Client: The target is the pyochelin biosynthesis editing thioesterase PchC: MLRTPEPRKHPGLRLICFPPAGGSARFFQPWLRELPASVELGAVQYPGRGDRAGESPPVHLDDLVEPAAKELAERADLPLVLFGHGMGALAAFETARVLTFHHQVPPMALFVSQQVAPMDGEPHAALLYDDSPAARAHGLDGTASPESAAASRADGHAPVPPATVYADLRLAARYRYRPGPPLHCPVTALVGIHGARVTSRHAQGWRPCTTGAFTLRAMRGGPDHVVQRPEAVVAFILTSSGPVGAAARRPSHPSR

The starting minibinder is: MSKKKKKKKRSYYIFVIQEFLQVYTYYKNHDSDDGSYFKSKEERDKYMKEFEKLIKLLLKEIK

In silico complex, binder last:
Amino acid sequence: MLRTPEPRKHPGLRLICFPPAGGSARFFQPWLRELPASVELGAVQYPGRGDRAGESPPVHLDDLVEPAAKELAERADLPLVLFGHGMGALAAFETARVLTFHHQVPPMALFVSQQVAPMDGEPHAALLYDDSPAARAHGLDGTASPESAAASRADGHAPVPPATVYADLRLAARYRYRPGPPLHCPVTALVGIHGARVTSRHAQGWRPCTTGAFTLRAMRGGPDHVVQRPEAVVAFILTSSGPVGAAARRPSHPSR
Amino acid sequence: MSKKKKKKKRSYYIFVIQEFLQVYTYYKNHDSDDGSYFKSKEERDKYMKEFEKLIKLLLKEIK
Repeated sequence: MLRTPEPRKHPGLRLICFPPAGGSARFFQPWLRELPASVELGAVQYPGRGDRAGESPPVHLDDLVEPAAKELAERADLPLVLFGHGMGALAAFETARVLTFHHQVPPMALFVSQQVAPMDGEPHAALLYDDSPAARAHGLDGTASPESAAASRADGHAPVPPATVYADLRLAARYRYRPGPPLHCPVTALVGIHGARVTSRHAQGWRPCTTGAFTLRAMRGGPDHVVQRPEAVVAFILTSSGPVGAAARRPSHPSR
Repeated sequence: MSKKKKKKKRSYYIFVIQEFLQVYTYYKNHDSDDGSYFKSKEERDKYMKEFEKLIKLLLKEIK
């Protein structure tokens, strides 16, 4: 599930990134050149895209969260910072809950971008979507197409098939927040300030998701601000992730 | 279907279409010259047409 495009020899921190609906692990490619050698990026690859194009798209967010949490718990020898954008914000949040309360390896911090808080979503919409005869007739029910799988590049760089994009949007619409203990790690909510449907007011709804520090940050850019200005977003994540992230900004500091 | 239920269905599909268009725009802004998602302009054009076909199907659900 996790992809590590640039393995580090001596990482001090793992930054785990969850793509939006219709994104692949490649969505975070622009971040790689912005990361210091002490930070190892792990991007989550969802079923039905890239090198996983032959797998059926997931039908519930738990189908992403449970395997991601298990794999990350095995890699908790380093501090974990989780980042999610759009649908990926919900996946990152739920993964943080499983890591914290089931695996007892809480992340160092959680960053959520361009997403309404878990408890503020519209849970009824998925039933209307699943019953659409037009969606079923044209493969919009999330069933993997053999033709789309055959068109995928073996190196995992192919675009996400449009039917898989639709399945992801349905997955996000099916998400239902189950009440439970808040996180204890810091949570930061990011929003783009231009043309974005998710506003700073929506993002404030994330505050009760943690008993730790909560920060809201408006970023220049639109709904995809995280790839429009990768240098600004990465720099902010690193300075906000405590001494390990801040130390990574000092080029003269020797690292072991 | 009640008026309230029809209004919620329409709002849901408008939301889905807006999100679908955001993904469409993301991939449209990547072309063959950067080599990141598409091997050729023909592959990109074919992909974008499949996307547009699905948007048109979704638009039928809001009528």

How does it sit?

Consultant: All structures and outcomes here are computed, and none has been confirmed by experiment. The binder's first helix lays V16, F20 and V23 against a target helix bearing V165, Y166 and L169. Binder Y27 and Y47 hydrogen-bond to the backbone of target V160, and binder E19 forms a salt bridge with target R197. The binder's connecting loop meets target R26, and its second helix covers target P162 and L140.

Client: What about K5→Q with Y12→K, early in the first helix?

Consultant: The pair is predicted to be neutral, so the start remains the working design. Position 5 loses only a glancing contact. K12 rests on target L128 where the tyrosine met target Y129, suggesting that a ring is optional here.

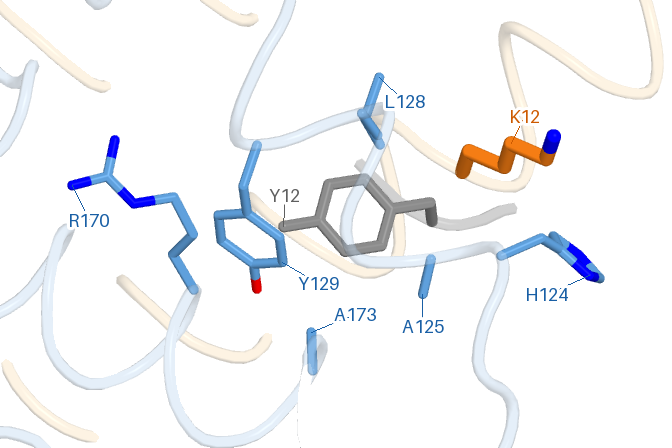
Y12→K near target L128 and Y129, with the old side chain gray, the new one orange and target residues blue. Throughout, dashed lines are the polar contacts of just the one model drawn; the discussion ignores those that don't recur across predictions.

Client: And K8→Y with F15→L, in the same helix?

Consultant: Computed binding holds level, and neither change is kept. Y8 finds no lasting partner, while L15 lies against target R197 as the phenylalanine did. A smaller hydrophobic side chain apparently serves there.

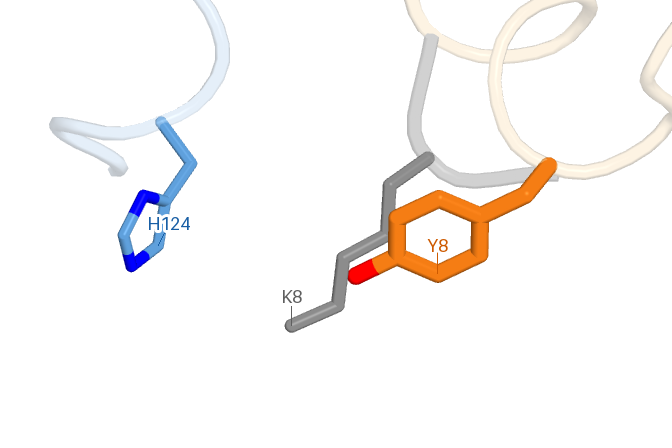
K8→Y beside target H124.

Client: What of Y12→F with the loop change S36→G?

Consultant: This candidate is predicted to be harmless, but is not adopted. F12 keeps target Y129 and adds target L128. Position 36 gives up its backbone hydrogen bond to target R26 at no evident net cost.

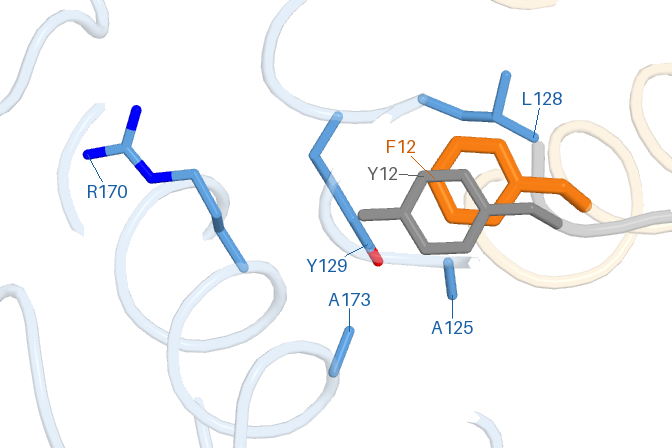
Y12→F with target L128 and Y129.

Client: How about V23→E in the first helix and E61→Y in the second?

Consultant: Predicted binding is far weaker, and the pair is dropped. No reliable pose emerges, so only the old contacts offer clues. V23 sat against target G22 and V165, where burying a charge would probably be costly, but E61's hydrogen bond to target S132 may matter too.

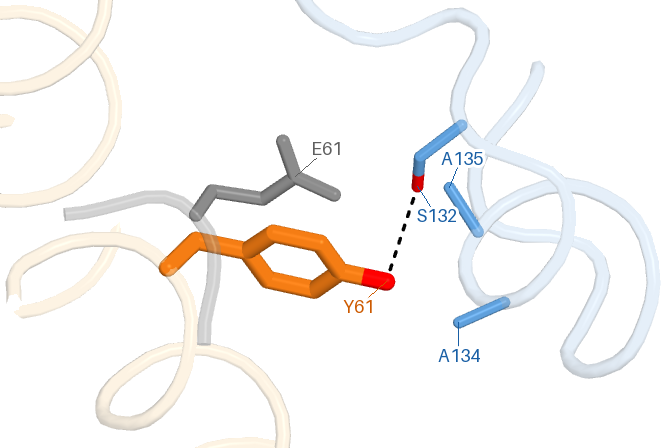
E61→Y near target S132, A134 and A135.

Client: And Q18→L with Y47→N, again one in each helix?

Consultant: Computed binding goes down sharply, and the binder cannot be placed with confidence. Q18 only grazed target R197, whereas Y47 covered target P159, V160 and P162 and bonded to that loop's backbone. Asparagine is probably too short to do both jobs, though its effect is not isolated.

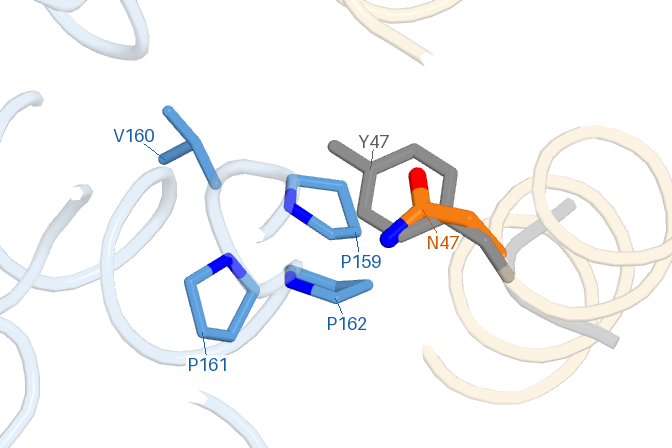
Y47→N at target P159, V160, P161 and P162.

Client: What do S36→A in the loop and E50→D in the second helix do?

Consultant: They are predicted to be neutral, and the working design stays. A36 lacks the backbone bond to target R26, again suggesting it is dispensable. D50 trades a faint contact with target P162 for a place near the like-charged target E147, with no clear penalty.

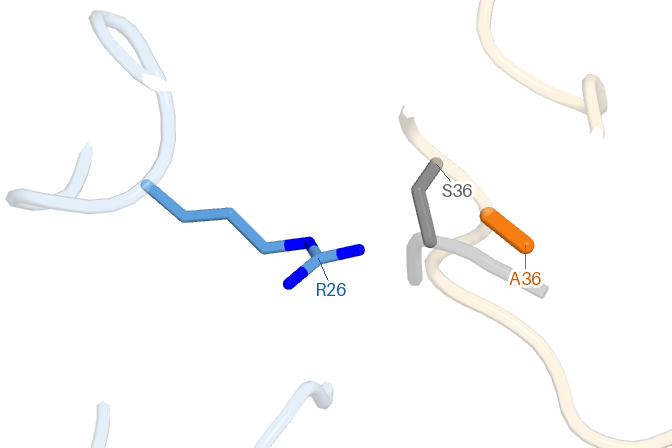
S36→A beside target R26.

Client: What about K9→Q and Y26→E, both in the first helix?

Consultant: They are predicted to be very harmful, leaving no trustworthy pose. K9 merely brushed target L128, while Y26 leaned on target F27. Replacing that aromatic pairing with a carboxylate is the likelier cause.

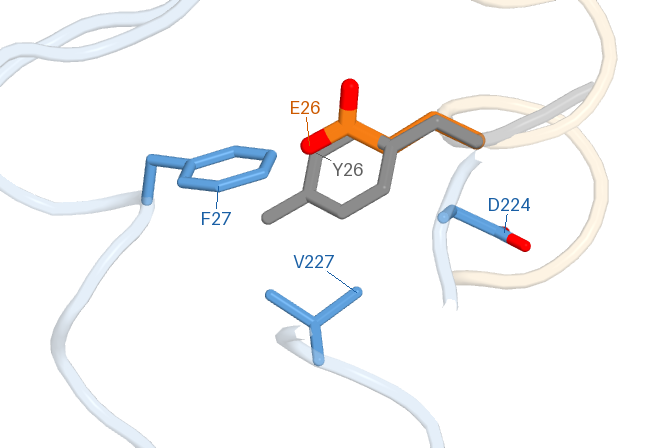
Y26→E near target F27, D224 and V227.

Client: And V23→A with the loop change Y37→Q?

Consultant: This candidate is predicted to weaken binding greatly and is set aside. A23 loses target G22 and scarcely reaches target V165. Q37 only skims target R26 and P159, where the ring rested. Both changes remove packing, so either could be responsible.

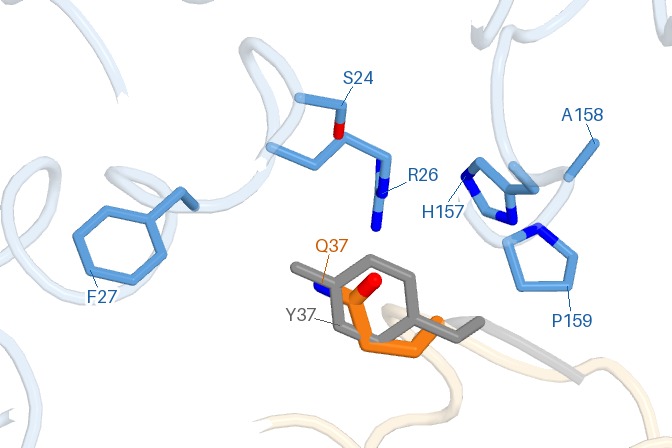
Y37→Q with target R26, H157, A158 and P159.

Client: How do G35→F and K39→D fare in the loop?

Consultant: Computed binding goes up, and this becomes the working design. The glycine had no stable contact, but F35 lies against target R26 and Q29. D39 loses the lysine's contact with target R153 and sits near the like-charged target D155, so the added ring is the more plausible source of the gain.

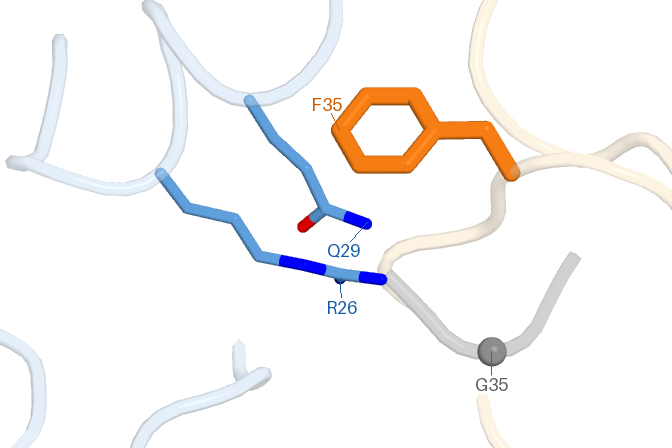
G35→F near target R26 and Q29, with the old binder laid onto the new pose.

Client: From there, what about F20→M in the first helix with S36→G?

Consultant: The pair is predicted to be beneficial, and both carry forward. M20 meets the same target V165, Y166 and L169, perhaps fitting them more flexibly. The backbone bond to target R26 passes from binder position 36 to F35, a shift that glycine may ease. Neither change can take sole credit.

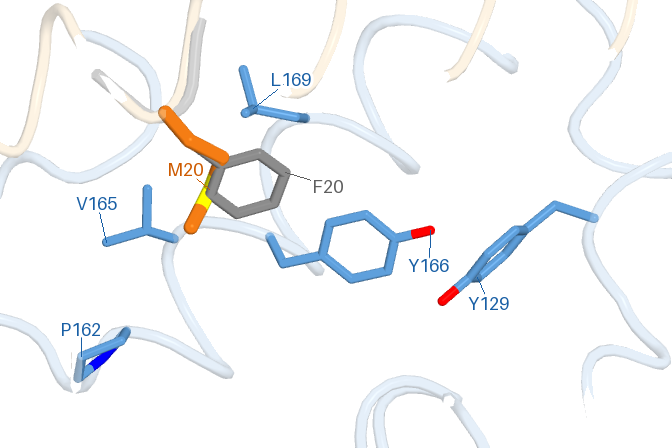
F20→M against target V165, Y166 and L169.

Client: And K9→Q with Y27→F, along the first helix?

Consultant: Predicted binding is much weaker, so both are discarded. Without the hydroxyl, F27 still touches target P159 but loses the hydrogen bonds to the backbone of target G22 and V160. Binder V23, Y37 and E61 also lose contacts, suggesting that the hydroxyl helps seat the whole binder. However, Q9 gives up target L128, which may contribute.

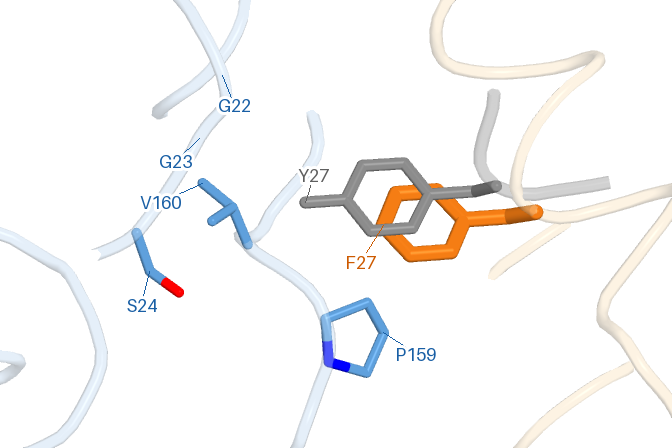
Y27→F with target G22, P159 and V160.

Client: What of K5→E in the first helix and D34→E in the loop?

Consultant: They are predicted to strengthen binding and join the working design. Position 5, previously unengaged, makes a backbone hydrogen bond with target Y129. E34 retains the backbone bond to target R26 and the salt bridge with target R33, and its extra carbon may be what lets it reach target P30. Either gain could explain the result.

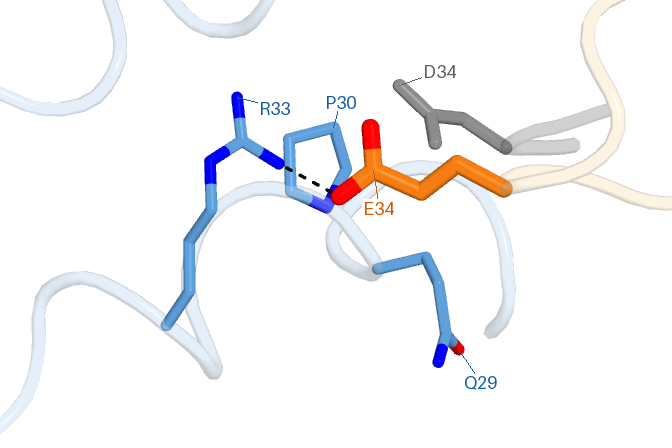
D34→E beside target Q29, P30 and R33.

Client: How about K8→E with Y12→F?

Consultant: Computed binding is essentially unchanged, and neither is retained. Position 8 remains marginal, while the ring at 12 moves from target A126 and Y129 to target H124, L127 and A173. This end of the helix seems to accept several arrangements.

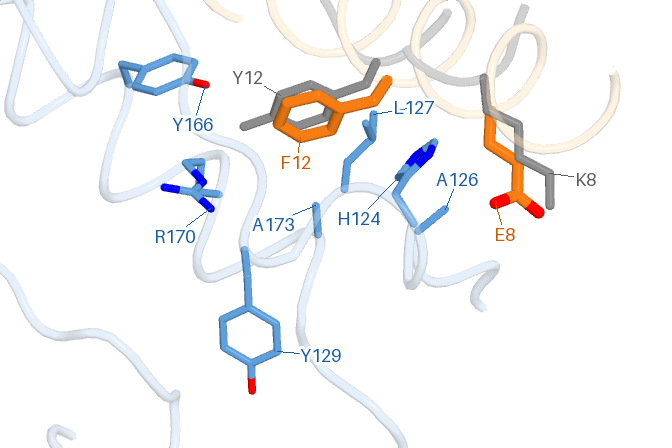
Y12→F and K8→E near target H124, A126, L127, Y129 and A173.

Client: And Y26→H in the first helix with F51→T in the second?

Consultant: The candidate is predicted to be strongly deleterious and is dropped. H26 keeps target F27 but loses target D224 and V227. T51 loses target V165 and hardly meets target P162. New salt bridges from binder D39 and E43 to target R153 apparently cannot replace the packing of the larger rings.

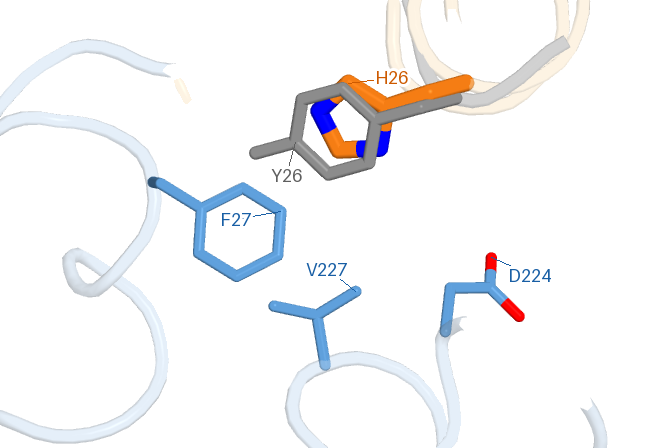
Y26→H near target F27, D224 and V227.

Client: What about Y13→F and E19→W in the first helix?

Consultant: Computed binding goes down, so the working design stands. F13 settles more closely on target Y129 and S132. W19 keeps target L169 and adds target A21, but forfeits the salt bridge with target R197, which may outweigh the extra packing.

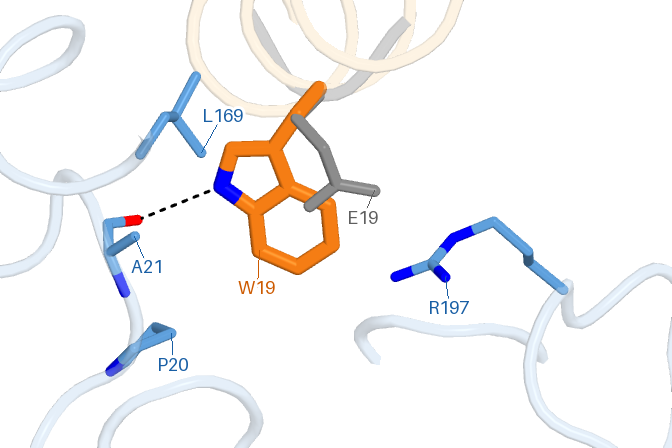
E19→W with target A21, L169 and R197.

Client: Which design comes out best overall?

Consultant: The one carrying K5→E, F20→M, D34→E, G35→F, S36→G and K39→D. Its predicted binding is far stronger than the start's, and its interface is modelled with confidence: MSKKEKKKKRSYYIFVIQEMLQVYTYYKNHDSDEFGYFDSKEERDKYMKEFEKLIKLLLKEIK

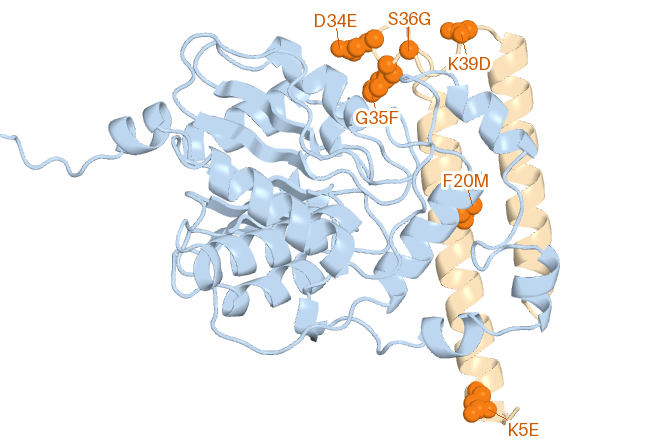
The whole final complex, with the target pale blue, the binder pale orange and side chains that differ from the start as orange spheres.

Client: So what does this target want from a binder?

Consultant: Because the changes come in pairs, individual roles are inferred. The predictions favor tyrosines at binder positions 27 and 47, which both cover the target's P159–P162 loop and bond to its backbone. Around them they favor valine at 23, methionine at 20, large aromatics at 26, 37 and 51, and an acid at 19 facing target R197. In the binder's loop, they prefer glutamate, phenylalanine and glycine at 34 to 36, beside the target helix spanning R26 to R33.

Binder positions 8, 12 and 15 appear tolerant. The predictions argue against charging or shrinking position 23, removing the hydroxyl at 27, swapping the central aromatics for smaller polar residues, or trading the salt bridge at 19 for bulk.